The target is ribonuclease P from Panagrolaimidae, possibly a single domain of it, with the sequence: MSPKAKEHGLRELTVKLEFEKEPKDRVNMETFKSIISAAYIYVFGQIVPSYKIGYFDEQSRKGTVITNAQHLNLLWAALSIYGNHFGQKIAFHYFSIKEE

The starting nanobody, numbered sequentially along its chain like the target, is: QVQLVESGGGLVQAGGSLRLSCAASGSIPGFRAIGWYRQAPGKQRELVAAILQKGIIVYADSVKGRFTLSRDNAKNTVYLQMNSLKPEDTAVYYCNVRLINSYWGQGTQVTVSS

The two are predicted to dock like this:
Amino acid sequence: MSPKAKEHGLRELTVKLEFEKEPKDRVNMETFKSIISAAYIYVFGQIVPSYKIGYFDEQSRKGTVITNAQHLNLLWAALSIYGNHFGQKIAFHYFSIKEE
Amino acid sequence: QVQLVESGGGLVQAGGSLRLSCAASGSIPGFRAIGWYRQAPGKQRELVAAILQKGIIVYADSVKGRFTLSRDNAKNTVYLQMNSLKPEDTAVYYCNVRLINSYWGQGTQVTVSS
Repeated sequence: MSPKAKEHGLRELTVKLEFEKEPKDRVNMETFKSIISAAYIYVFGQIVPSYKIGYFDEQSRKGTVITNAQHLNLLWAALSIYGNHFGQKIAFHYFSIKEE
Repeated sequence: QVQLVESGGGLVQAGGSLRLSCAASGSIPGFRAIGWYRQAPGKQRELVAAILQKGIIVYADSVKGRFTLSRDNAKNTVYLQMNSLKPEDTAVYYCNVRLINSYWGQGTQVTVSS
């Protein structure tokens, strides 16, 4: 098994999206994805690495973000750093990382 | 409540080196991220390098292999060693600590002449 094959494995990051103040608008999967994309842009400028949403549960606001192993640290950086979404204070609280 | 003091910026010829320092006013246990950003005129501020929880270090692609981020916990200081500098590295460099809130330094100018 080559080292490159291991490097291209998928990683699934489980997170909870938290707001300081309860938002008035619905927080659905599209909102979740929009905030993650904004985090990437905020941290890295104009580059948004490839990722997918595994699921997002609107009640718990827990969801998963899937990316390849080469981009996991970029995702982690974006979510760790991003804390203010258009004036709304937010945080991602993460639980686990799954391989493949 | 965290104050950040940056130093080490200046004018350097392309190919040269600089070392930036960022001293924090106190211990910063539990940070989510600590590192350096830069902003060139007319551009958005961008991450250069950061230390995340669990000791993970992330670099912007444009600086990988040339810049090295390190931390001295005993001195509450973060260092950015910048080697093989290019004119496109010219920017104001900002230190940032992300706890519950973000704390920023005042910025230090790095100018790389061709």

All structures and effects on binding described here are computed predictions, and none has been measured.

The R98Q mutant is predicted to bind the target worse than the starting design. R98, in the binder's CDR3, lies against target I81 and hydrogen-bonds to its backbone, whereas with glutamine the complex cannot be placed with confidence. The shorter, neutral side chain may be unable to keep that bond, and in this background nothing appears to compensate. The starting design remains the incumbent.

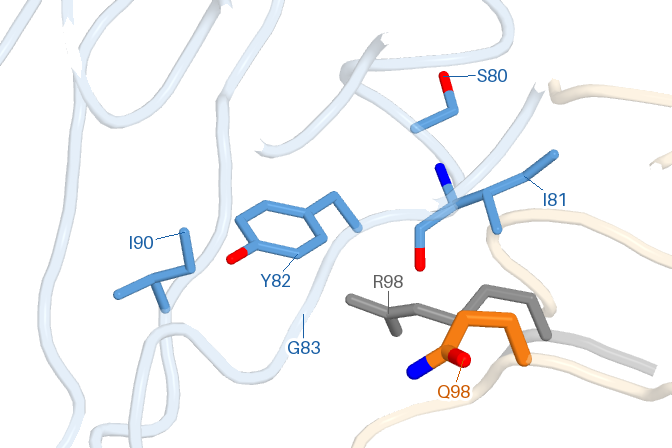
R98Q beside target S80, I81, Y82, G83 and I90, with the old side chain in gray, the new one in orange and target residues in blue. Only one of the repeated predictions is pictured each time, with dashes for its possible hydrogen bonds; the text counts only contacts that most of the models share.

The I56P mutant is assessed against the incumbent, and its predicted binding is judged better. Proline at this CDR2 position rests on target N73 and W76, just as isoleucine does, while binder R32 gives up a hydrogen bond to the backbone of target L79. These contacts do not explain the gain, although proline restricts the backbone and could hold the loop in a suitable shape. I56P is carried forward.

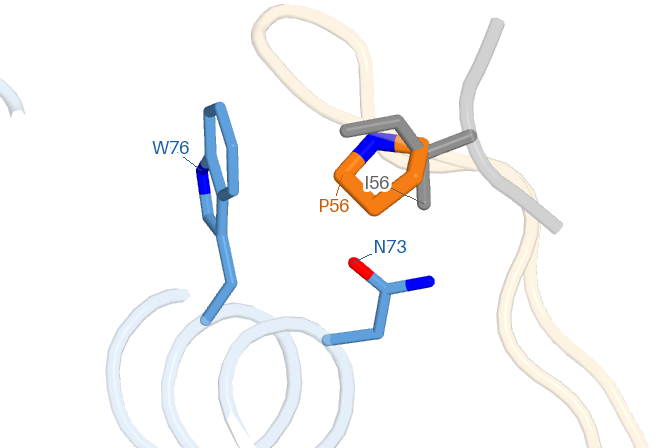
I56P with target N73 and W76.

The modelled complex suggests that R32F+A33R greatly loosens binding. In the incumbent's CDR1, R32 hydrogen-bonds to the backbone of target S80 and F92, and A33 fits against target I81. The mutant has no reliable binding geometry. Phenylalanine cannot donate side-chain hydrogen bonds, and arginine puts bulk and charge where a methyl group meets a hydrophobic residue. Either could be responsible, and both edits are discarded.

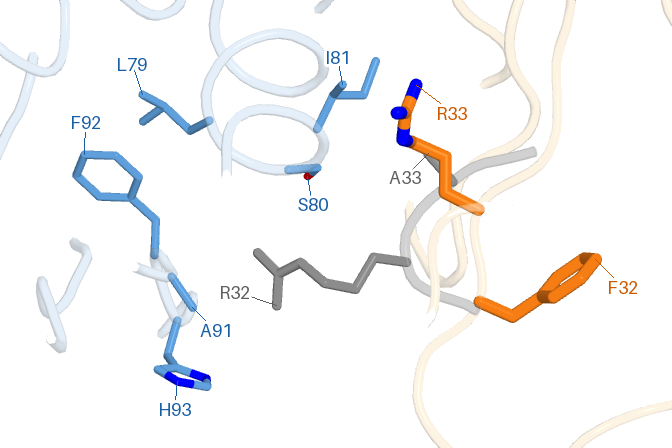
R32F+A33R laid onto the earlier design's pose, with target L79, S80, I81, A91, F92 and H93.

For S102D, the prediction flags a possible loss of affinity. Neither serine nor aspartate at this CDR3 position makes lasting contact with the target, so the contacts offer no explanation. The edit adds a negative charge that finds no partner across the interface in this background, and it is not kept.

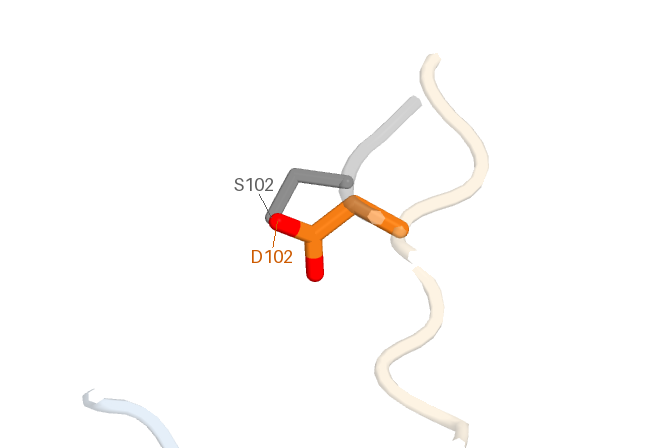
S102D, with no target residue near enough to be drawn.

The N96A+S102D mutant is expected to bind far worse than the incumbent. Neither CDR3 position engages the target steadily beforehand, yet the mutant yields no dependable complex. Since the penalty exceeds that of S102D alone, N96A seems to add to it in this setting, perhaps through the conformation of the loop. The incumbent stands.

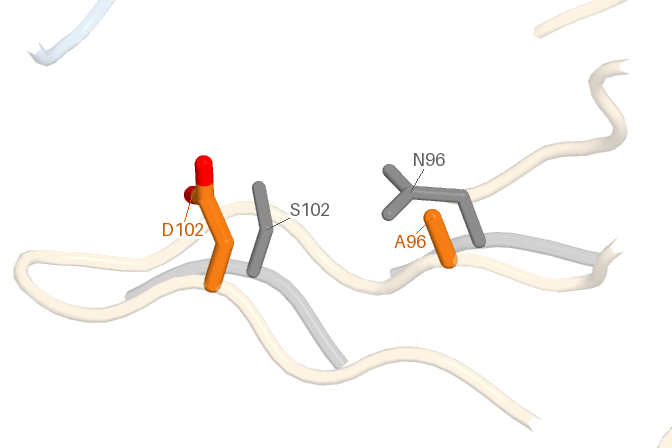
N96A+S102D, with no target residue close enough to show.

Set against the incumbent, R98Q+I100S+S102D is judged better in predicted binding. Q98 stays against target I81 and exchanges arginine's bond to that residue's backbone for a hydrogen bond to target Y42. D102 also bonds to Y42, and S100 makes a backbone hydrogen bond with target K89, where previously neither position had a steady partner. Elsewhere, binder L52 gains contact with target I81, binder L52 and P56 leave target W76, and binder R32 loses its bond to target F92.

R98Q and S102D are each unfavorable alone, so their value evidently depends on context. Serine at 100 may let CDR3 settle where the amide and carboxylate can reach the tyrosine hydroxyl, but I100S is not tested alone and the gain belongs to the combination. All three edits enter the incumbent.

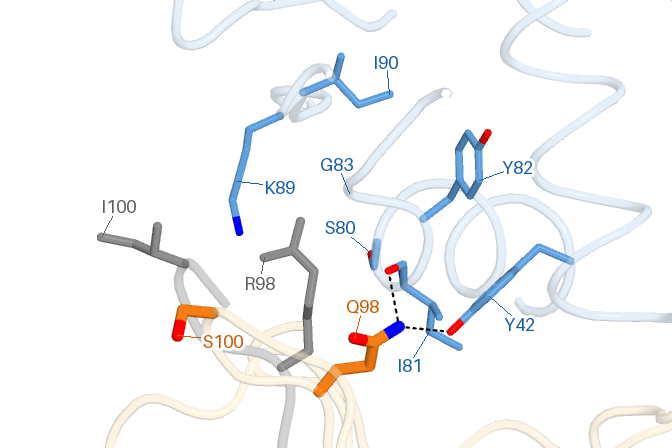
R98Q+I100S from the triple mutant, with target Y42, S80, I81, Y82, G83, K89 and I90.

In the model, I34L+Q98R+S100E weakens binding. The restored R98 bonds to the backbone of target I81 again and lies against target G83, but the bond from this position to target Y42 is gone. E100 only grazes target K89, so the opposite charges produce no steady salt bridge to replace the backbone bond of S100. Binder position 34, in CDR1, stays clear of the target, and binder L52 loses contact with target S80. Disruption of the polar contacts of CDR3 is a plausible cause, and the edits are dropped.

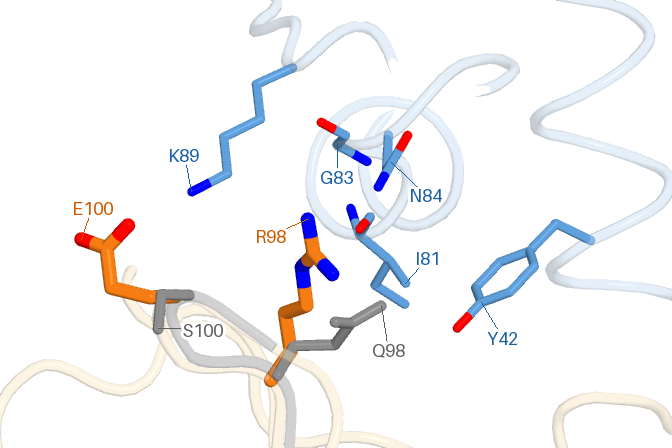
Q98R+S100E with target Y42, I81, G83, N84 and K89.

The prediction for R32K+K54R+D102G flags a possible large loss of affinity. Each edited residue makes a hydrogen bond in the incumbent: R32 to the backbone of target S80, K54 in CDR2 a backbone bond with target W76, and D102 to target Y42. The mutant cannot be positioned reliably. Exchanging lysine and arginine preserves charge but alters reach and bonding geometry, while glycine removes the carboxylate altogether. The effects cannot be separated, and none of the edits is retained.

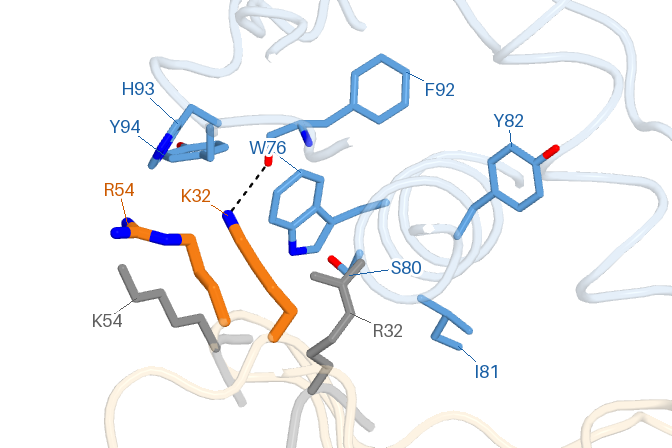
R32K+K54R with target W76, S80, I81, Y82, F92, H93 and Y94.

The R32L+Y59R+N101G mutant probably binds far worse, according to the prediction. Binder Y59 in CDR2 and N101 in CDR3 only brush target L74 and K89, respectively, whereas R32 bonds to the backbone of target S80. No convincing complex emerges. Leucine's inability to make that bond is the most direct explanation, although a new charge at 59 or added flexibility at 101 may contribute. The incumbent is unchanged.

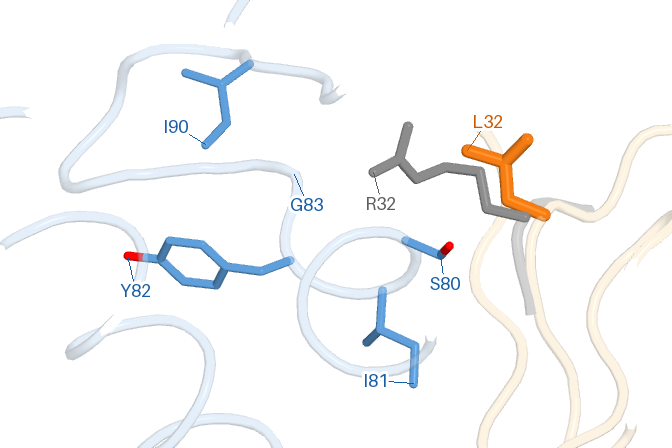
R32L on the pose of the earlier design, with target S80, I81, Y82, G83 and I90.

When A50L+L52F+Q98F is compared with the incumbent, its computed binding is judged much worse. In CDR2, A50 lightly touches target I81 and L52 covers target A77, S80 and I81, while Q98 in CDR3 meets I81 and bonds to target Y42. All three edits add hydrophobic bulk around the same helical residue, and the mutant's placement becomes uncertain. Crowding is a reasonable inference, compounded by the loss of glutamine's polar group. The edits are set aside.

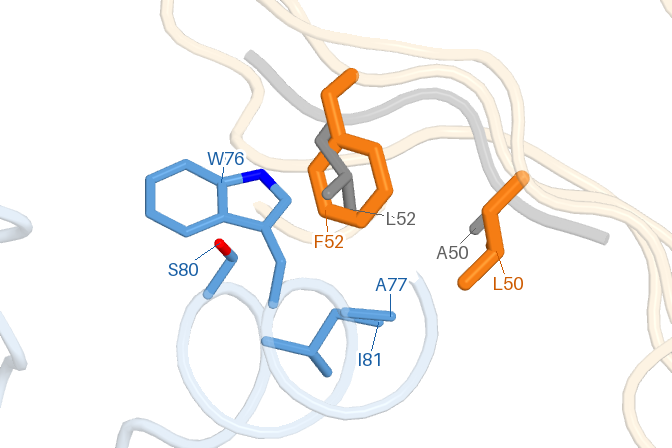
A50L+L52F with target W76, A77, S80 and I81.

The modelled complex indicates that A33G+Q53S loosens binding considerably. Glycine removes the methyl group through which binder A33 meets target I81, and that contact disappears. Position 53, in CDR2, has no steady partner as either glutamine or serine. Binder P56 gains contact with target N73, and binder Q98 loses its bond to target Y42. The lost packing at 33, perhaps with a more flexible CDR1, is a likely cause, though the pair does not isolate it. The mutant is not adopted.

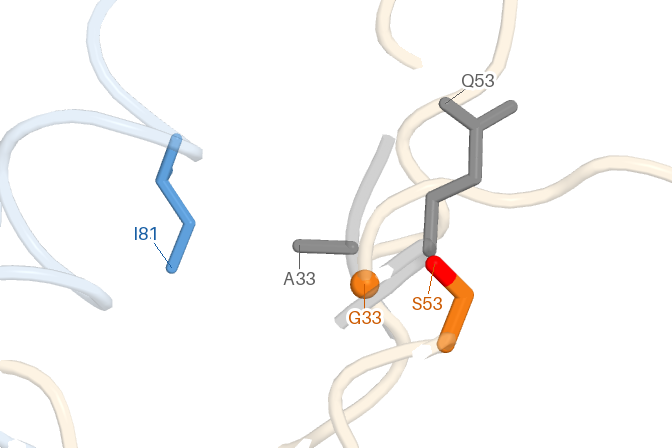
A33G+Q53S with target I81.

G30N is flagged as possibly neutral for predicted affinity. This CDR1 position has no persistent target contact as glycine or as asparagine, which is consistent with an outcome about equal to the incumbent's. The incumbent keeps its glycine.

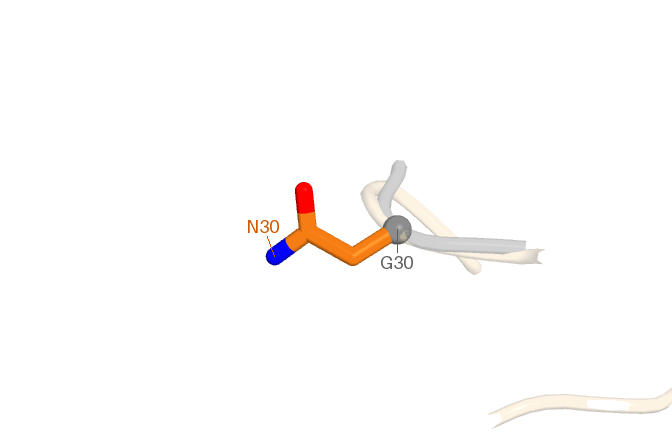
G30N, with no target residue within drawing distance.

The Q53S+N96A mutant is predicted to bind better. Neither position holds a steady target contact before or after the edits, so any benefit is presumably indirect. Binder P56 gains target N73 and binder Q98 loses its bond to target Y42, exactly as in A33G+Q53S. Those shifts therefore cannot account for the opposite outcomes, which strengthens the suspicion against A33G. N96A, previously part of an unfavorable pair, is acceptable in this background, and both edits are carried forward.

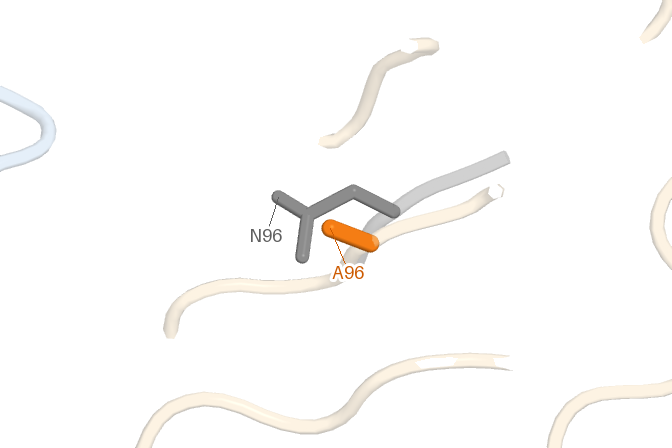
N96A from the double mutant, with no target residue close enough to appear.

Weighed against the new incumbent, R32H+A50L+N101D is judged far worse in predicted binding. Beforehand, R32 bonds to the backbone of target S80 and I81, A50 skims I81, and N101 bonds to target K89. The mutant has no trustworthy pose. Histidine may be too short to replace arginine, and leucine may crowd I81. Aspartate could in principle pair with the lysine, but it does not rescue this combination, which is discarded.

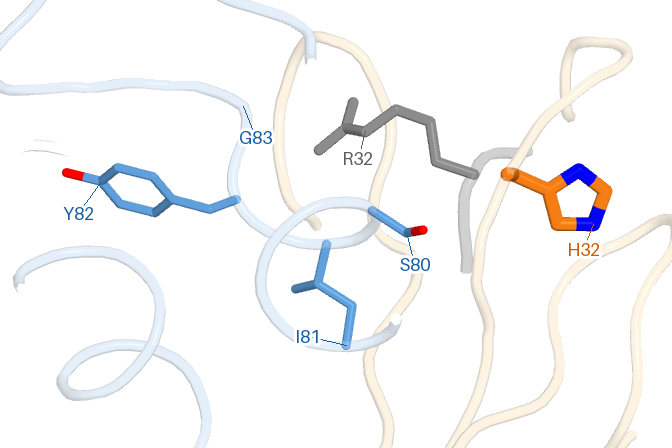
R32H superimposed on the earlier design's pose, with target S80, I81, Y82 and G83.

The modelled complex suggests that G30N, now made on the incumbent carrying Q53S+N96A, tightens binding. Position 30 again has no steady contact with either residue, so the contacts do not explain why a previously neutral edit helps. Asparagine may restrain CDR1 in a way that matters only in this background, or the difference may reflect variability in the predictions. G30N is kept.

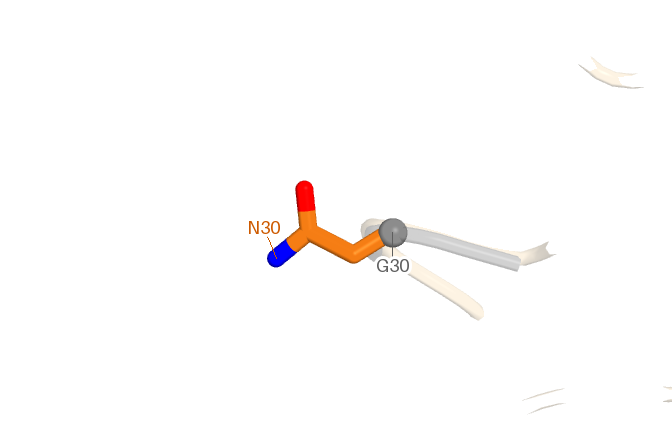
G30N in the Q53S+N96A background, with no target residue near enough to be drawn.

For R32S+P56F+Y59L, the prediction flags a possible severe loss of affinity. In the incumbent, R32 bonds to the backbone of target S80 and I81, P56 rests on target N73, and Y59 has marginal contact with target L74. The mutant cannot be confidently placed. Serine probably falls short of the backbone that arginine reaches, and phenylalanine replaces proline's constraint with a bulky ring. No single edit can be blamed, and the incumbent stands.

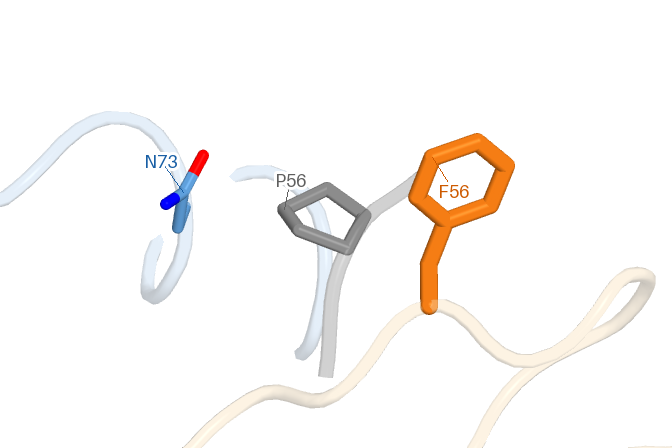
P56F laid onto the earlier design's pose, with target N73.

The best design overall carries G30N+Q53S+I56P+N96A+R98Q+I100S+S102D. It is predicted to bind far better than the starting nanobody, with a confidently modelled interface, and its sequence is: QVQLVESGGGLVQAGGSLRLSCAASGSIPNFRAIGWYRQAPGKQRELVAAILSKGPIVYADSVKGRFTLSRDNAKNTVYLQMNSLKPEDTAVYYCAVQLSNDYWGQGTQVTVSS

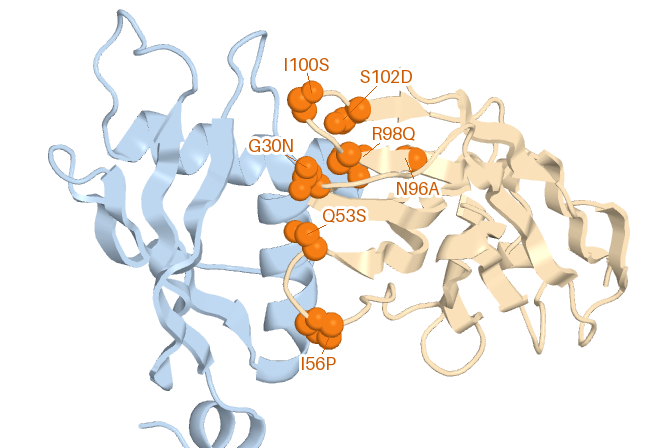
The whole final complex, with the target in pale blue, the binder in pale orange and side chains that differ from the start as orange spheres.

The predictions favor a binder that fits closely along the target's helical surface from N73 to I81. Binder A33 and Q98 meet target I81, while binder L52, P56 and V58 together cover target N73, L74, W76 and A77, supported by a backbone bond between binder K54 and target W76. Small or medium side chains suit 33, 50 and 52, and proline is preferred to isoleucine at 56. Framework residues Q44, E46 and L47, which are never edited, lie against target V43, F44 and G45, with L47 and V43 joined backbone to backbone.

Around this packing, the predictions favor well-placed hydrogen bonds. Arginine at binder 32 reaches the backbone of target S80 and I81, and every mutant replacing it fares far worse, although each also carries other edits. CDR3 does best with compact polar residues: S100 and N101 bond to target K89, and D102 to target Y42. Q98 and D102 are favored when introduced together with S100, but not singly in the earlier backgrounds. The changes to avoid, on this computed evidence, are losing R32, stripping the methyl group from A33, adding bulk around target I81, and relying on an acidic residue near target K89 to supply a salt bridge.